The target is a putative bacterial transcriptional regulator. Its site is a largely helical surface of aromatic and aliphatic side chains, bordered by charged residues.

Target sequence: MLMNNHIFTAFSDPNRRRMLDILKHGKRTAGDLSSSFDISGSAVSQHLKVLLQARLVGVEKRKNSRIYYLRKEGFEDLQQYLGQFWDDHLTVLKQLAEAEEREKEQ

Starting minibinder: DEEEERLEKMAKKIAKFLKKLEKHYKDKGHKEKAKQIKAAAKAVKSGNPRDVLQAGLLFILAFFFGEDDDDDFFDFFSDELDSLLKDLAEFFR

Predicted complex (target, then binder):
């Protein structure tokens, strides 16, 4: 399943996980992201390509810059995919979904 | 067969990591999260591909929807998490 491969790859690097965490708090340019890491600008760009391929991140072109943001749809797809596998265990699925939403409110 | 052995080895690694994550949530007072992680750890021991896949996705959900004070756990176990996610990516390719 193509999405599963890309999603696991996207989360398999600590720099990429940190990039996703930063983007949870707002949109960023590649320059903004580069300033938060000890790696080269080209390495940041390569990580962003991986996140784009996984459809977890989107990019919006502005006049002089690219602005990266979290794709809400990528995480909705993940939640739907998980639900497909746990339909037979409605109680567990319900508890997982409730825990996720409660953690966002707290 | 080789695929079954890979899955069994991966399932054992995942179960060990899930036990660490369960303890983390228990120590922080997150009883419902700990309960769900415990259930996933028990389920993945079966070696069923569906349970292994779901456990892998649970890692992603736990990380992404986790609070800022969960960062120390995921940073401390970063190498183990990386290894598990690479194994999952390759197996479910």
């Amino acid at each position: 399943m193509l999405m599963n491969n890309h999603i696991f790859t996207a989360f398999s690097d600590p720099n990429r996980r940190r990039m996703l965490d930063i983007l949870k708090h707002g949109k960023r340019t590649a320059g903004d992201l580069s300033s938060s890491f000890d790696i080269s600008g080209s390495a940041v760009s390569q990580h962003l390509k991986v996140l784009l391929q996984a459809r977890l991140v989107g990019v919006e072109k502005r006049k002089n810059s690219r602005i990266y943001y979290l794709r809400k749809e990528g995480f909705e797809d993940l939640q739907q995919y998980l639900g497909q596998f746990w339909d037979d265990h409605l109680t567990v699925l319900k508890q997982l979904a409730e825990a996720e939403e409660r953690e966002k409110e707290q | 067969d080789e695929e079954e052995e890979r899955l069994e080895k991966m399932a054992k690694k995942i179960a060990k990591f899930l036990k660490k994550l369960e303890k983390h949530y228990k120590d922080k007072g997150h009883k419902e999260k700990a309960k769900q992680i415990k259930a996933a750890a028990k389920a993945v021991k079966s070696g069923n591909p569906r349970d292994v896949l779901q456990a892998g996705l649970l890692f992603i959900l736990a990380f992404f929807f986790g609070e800022d004070d969960d960062d120390d756990f995921f940073d401390f176990f970063s190498d183990e998490l990386d290894s598990l996610l690479k194994d999952l990516a390759e197996f479910f390719r």

The 93-residue binder lays its third and fourth helices against the site. All structures and binding effects here are computed predictions rather than measurements. Each round mutates the working design, the best one so far.

## Round 1: K35Y, R50W, G56V, F64W

The predicted interaction suffers greatly with these four mutations, and no reliable pose emerges. Binder R50 originally rests on target F85, and binder F64 among target K24, L70 and F75; the other two positions make little or no contact. Tryptophan may crowd either spot, but the effects cannot be separated.

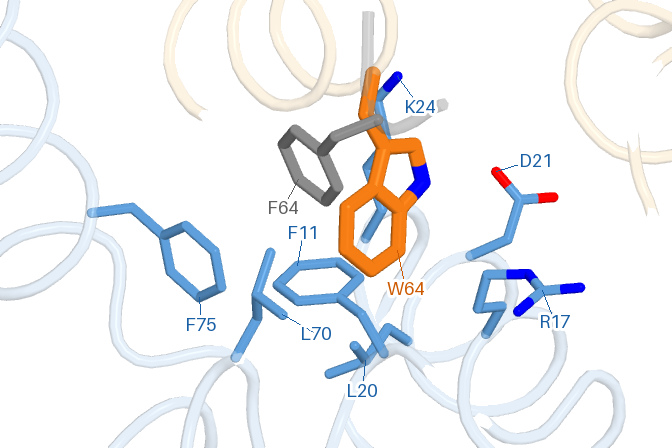
F64W (old side chain gray, new orange) near target K24, L70 and F75 (blue). Only one of the repeated predictions is pictured each time, with dashes for its possible hydrogen bonds; the text goes by what most predictions agree on, which may be fewer bonds.

## Round 2: L81I, L85H

With L81I and L85H, the binder is expected to bind far less avidly, and its placement becomes uncertain. The leucines cover target R17 and target F11 and S12, respectively. Polar histidine may be a poor partner for that phenylalanine.

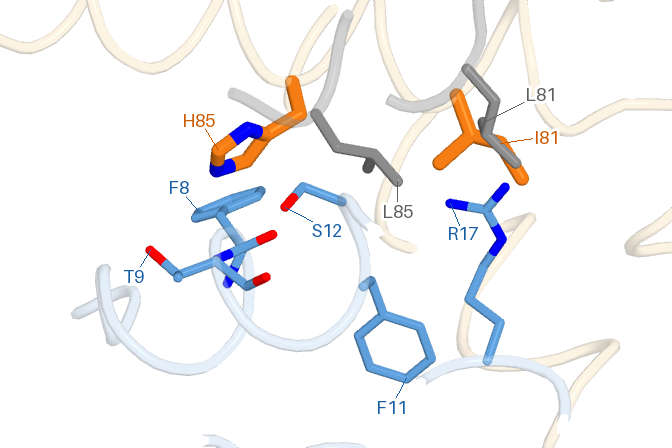
L81I and L85H beside target F11, S12 and R17.

## Round 3: A39L

The A39L mutant is predicted to bind much as the working design does. Alanine, on helix 2, has no lasting contact, whereas leucine reaches target W86 and L93 in a shifted pose. The added packing brings no evident advantage and is not kept.

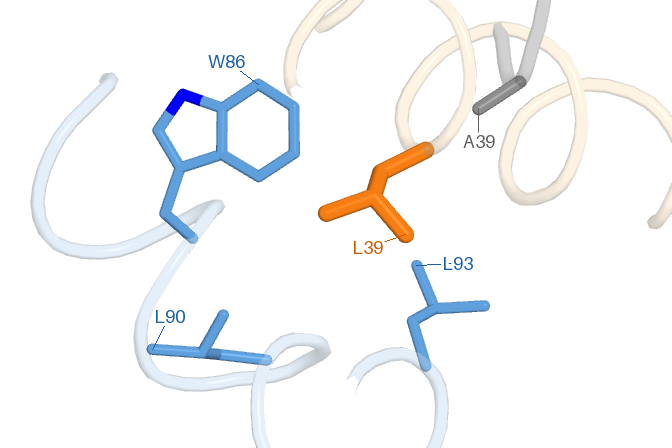
A39L with target W86, L90 and L93.

## Round 4: L57P, D71N

The modelled interaction weakens with L57P and D71N, leaving no dependable pose. Binder L57 nestles among target F8, L78, Y81 and L82. Proline probably disrupts this packing and helix 3 itself, outweighing any relief of the repulsion between binder D71 and target D21.

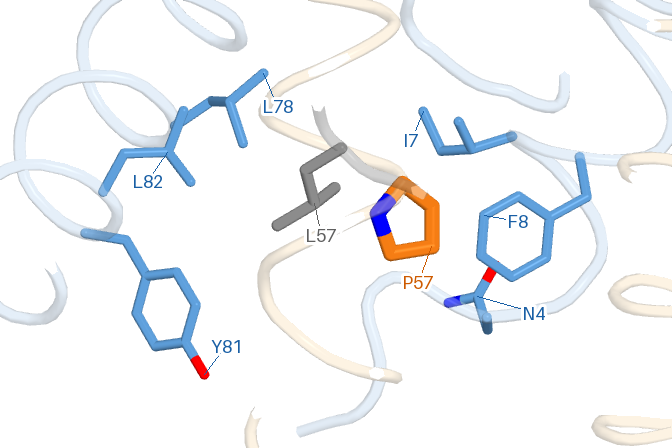
L57P among target F8, L78, Y81 and L82.

## Round 5: L58R, D82F

With L58R and D82F, predicted affinity falls and the arrangement is unresolved. Binder L58 has no steady partner, but binder D82 forms a salt bridge to target R17. Phenylalanine cannot replace that charge pairing, a plausible cost.

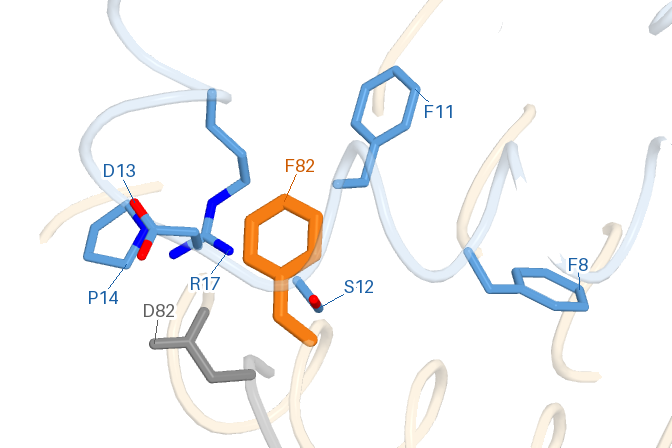
D82F, overlaid on the earlier pose, near target S12 and R17.

## Round 6: R50M, Q54A, L57I, F64D

This quadruple mutant is expected to bind far less avidly than the working design, and cannot be placed reliably. Binder R50 and Q54 originally meet target F85, while binder L57 and F64 occupy mostly hydrophobic surroundings. Burying aspartate beside target L70 and F75 is a likely, though unisolated, penalty.

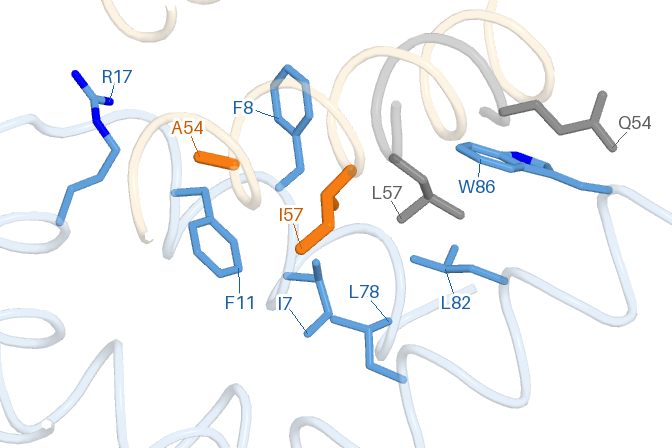
L57I and Q54A with target F8, L78 and L82.

## Round 7: I60V, L88Y

The computed interaction suffers with I60V and L88Y, and the new contacts are uncertain. Binder I60 touches target I7, F8 and F11, and binder L88 also leans on target F8. Either the smaller valine or the bulkier tyrosine could disturb this cluster.

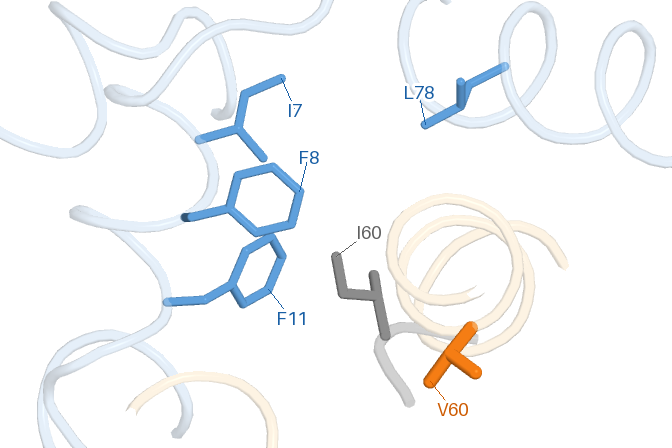
I60V beside target I7, F8 and F11.

## Round 8: F65M

With F65M, the binder is predicted to hold less tightly, with no clear pose. Binder F65 only grazes target Q79, so its contacts do not explain the loss.

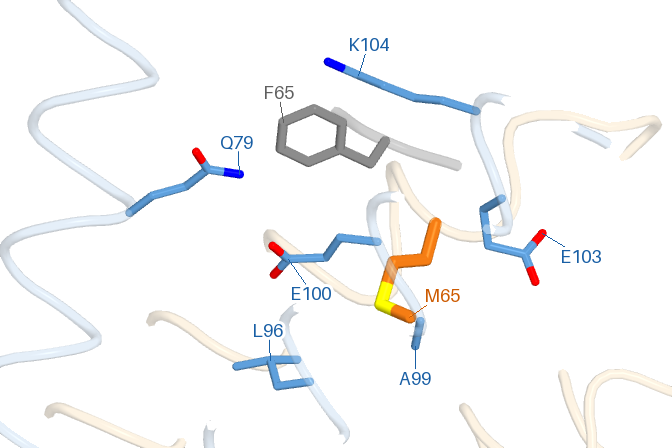
F65M, superimposed on the earlier pose, with target Q79, L96 and E100.

## Round 9: L81Y

The L81Y mutant is expected to bind about as well as the working design. Tyrosine gives up leucine's contact with target R17, and the shifted binder also loses its S78 hydrogen bond to that arginine. New packing against target W86 and Q79 may compensate. The mutation is dropped.

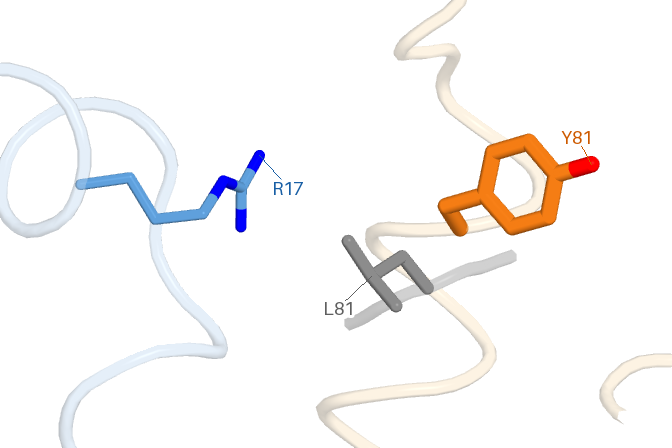
L81Y and target R17.

## Round 10: F64I, L85A

The predicted interaction weakens with F64I and L85A, and no trustworthy pose results. Both side chains shrink, possibly uncovering target L70 and F75 at one position and target F11 and S12 at the other. The starting sequence remains the working design.

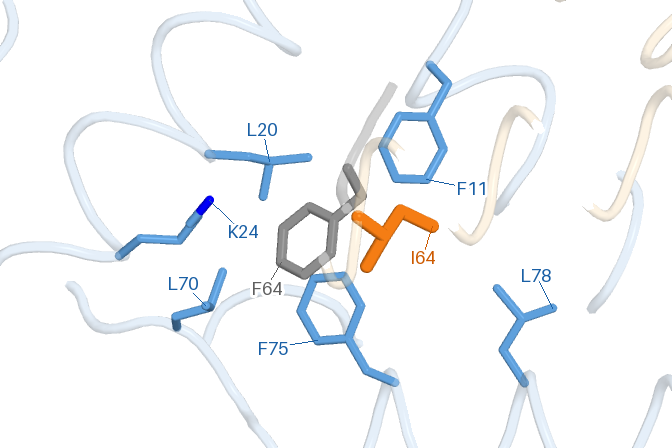
F64I near target K24, L70 and F75.

## Round 11: I60V

With I60V alone, the binder is predicted to bind more avidly. Valine keeps target F11 while releasing target I7 and F8. The pose shifts, bringing binder L53, L57 and L61 against target N4, I7 and Q79, respectively, although some other contacts lapse. A smaller side chain may let helix 3 seat better, and the result implicates L88Y in round 7. I60V is carried forward.

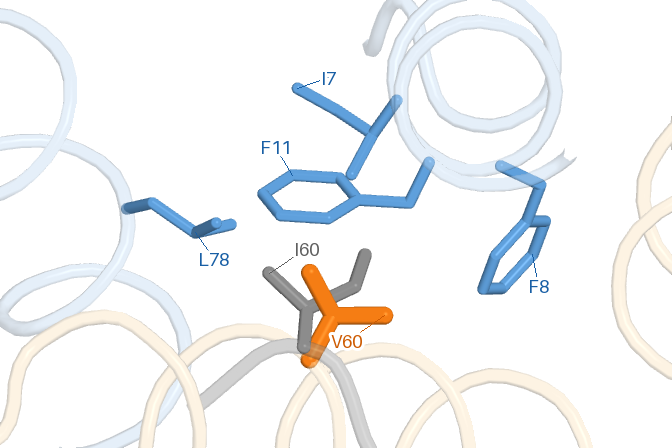
I60V with target I7, F8, F11 and L78.

## Round 12: F64N

The F64N mutant is expected to bind far less avidly than the working design, and its placement is doubtful. Binder F64 lies among target F11, L20, K24, L70 and F75. Small, polar asparagine presumably leaves this greasy pocket unsatisfied.

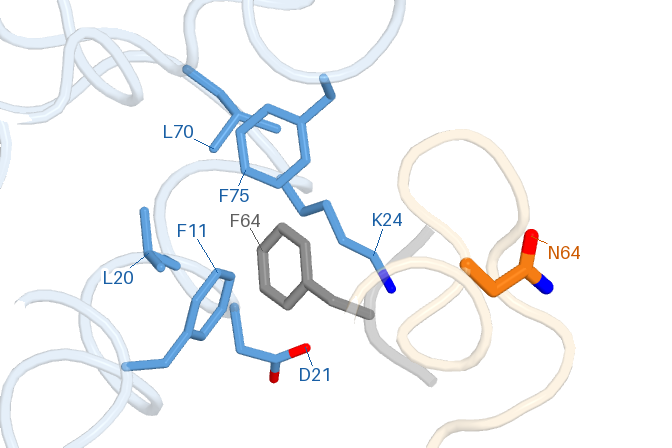
F64N among target F11, L20, L70 and F75.

## Round 13: K35E, L53Y

The modelled interaction benefits from K35E and L53Y. Binder L53 touches target N4 and F8; tyrosine retains the phenylalanine, adds target M3 and hydrogen-bonds to the backbone of target N4. Binder position 35, previously free, just brushes target L90 and L93. Tyrosine looks the likelier contributor, but neither is tested alone. Both are kept.

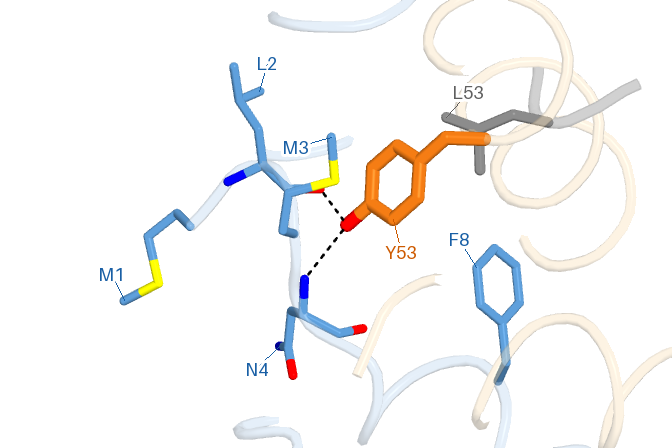
L53Y beside target M3, N4 and F8.

## Round 14: L85F

With L85F, the binder is predicted to bind much as before. The ring preserves leucine's contacts with target F11 and S12 and also reaches target F8. Binder D71 meanwhile nears the like-charged target D21, perhaps offsetting any gain. The working design stands.

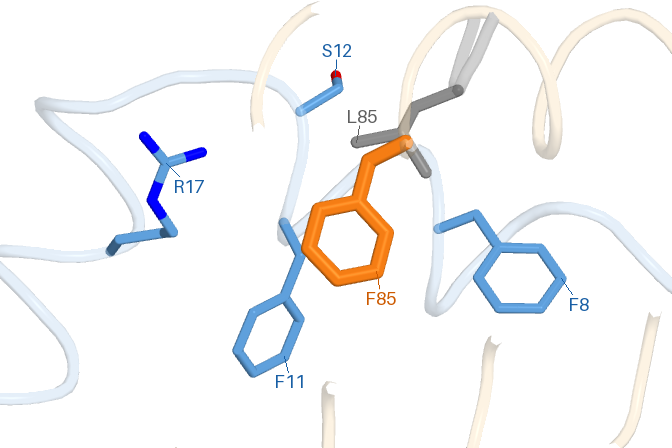
L85F against target F8, F11 and S12.

## Round 15: R50M, L61H, D82S, L85F

This mutant is expected to bind more avidly than the working design. Binder position 50 moves from target F85 to target M3, pairing two methionines. Binder H61 keeps target Q79 but exchanges target L78 and L82 for the ring of target F75. Binder S82 replaces the salt bridge with hydrogen bonds to target R17 and the target S12 backbone, suggesting that charge is dispensable here. The new phenylalanine packs as in round 14, where it alone makes little difference. All four are kept, with no single one credited.

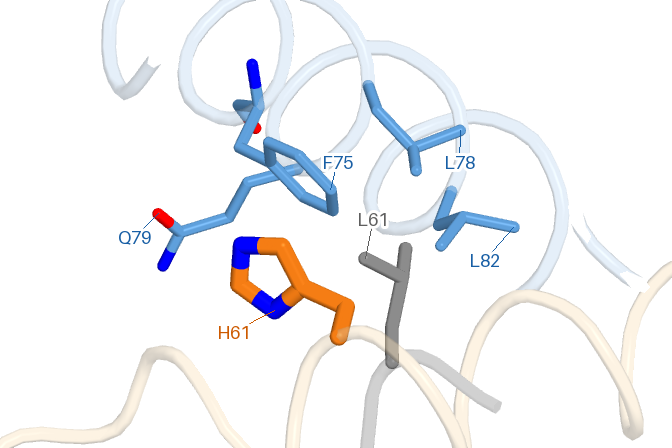
L61H near target F75, L78, Q79 and L82.

## Round 16: L57I, F64M

The predicted interaction strengthens with L57I and F64M. Isoleucine holds target I7, F8 and L78 while trading target L82 for F75. Methionine loses target F11 and a backbone hydrogen bond to target K24, but spans target L20, L56, L70 and F75, perhaps helped by its flexibility. The pose shifts, and binder D51 gains a hydrogen bond to target Y81. Both mutations are kept, their shares unknown.

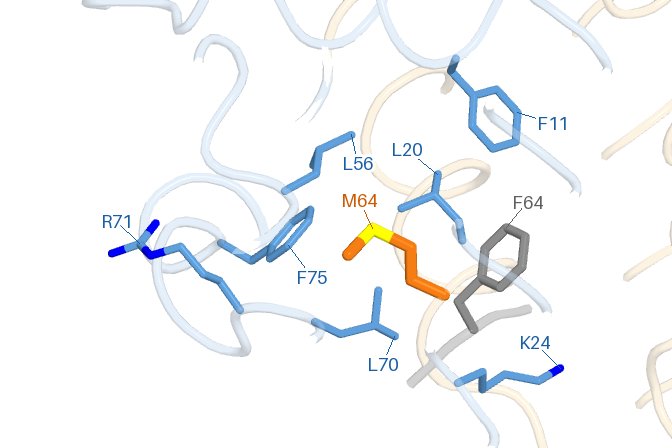
F64M among target L20, L56, L70 and F75.

## What the target wants

The round 16 design is the best overall, with predicted binding far better than at the start.

Final sequence: DEEEERLEKMAKKIAKFLKKLEKHYKDKGHKEKAEQIKAAAKAVKSGNPMDVYQAGILFVHAFMFGEDDDDDFFDFFSDELSSLFKDLAEFFR

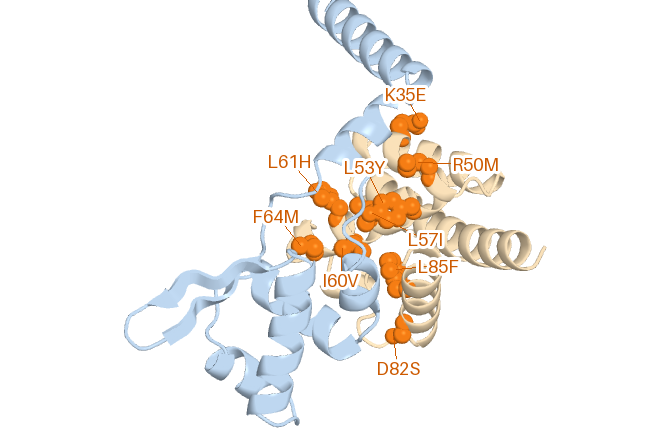
The final complex, with the target pale blue, the binder pale orange and mutated side chains as orange spheres.

The predictions favor a fitted hydrophobic face on binder helix 3: an aliphatic residue at 57 and a compact valine at 60 over target I7, F8, F11 and L78, and methionine or phenylalanine at 64 toward target L20, L70 and F75. Leucine or phenylalanine at binder 85, with leucine at 88, extends the cover over target F8 and F11. At the margins, the favored combinations offer hydrogen bonds, from binder Y53 near the target's N-terminus and binder S82 beside target R17.

The predictions argue against a small polar residue at binder 64 and, in the starting context, methionine at 65. Less directly, they disfavor proline at binder 57, phenylalanine at 82, histidine or alanine at 85 and tyrosine at 88. Extra bulk that merely adds contact brings no clear predicted gain.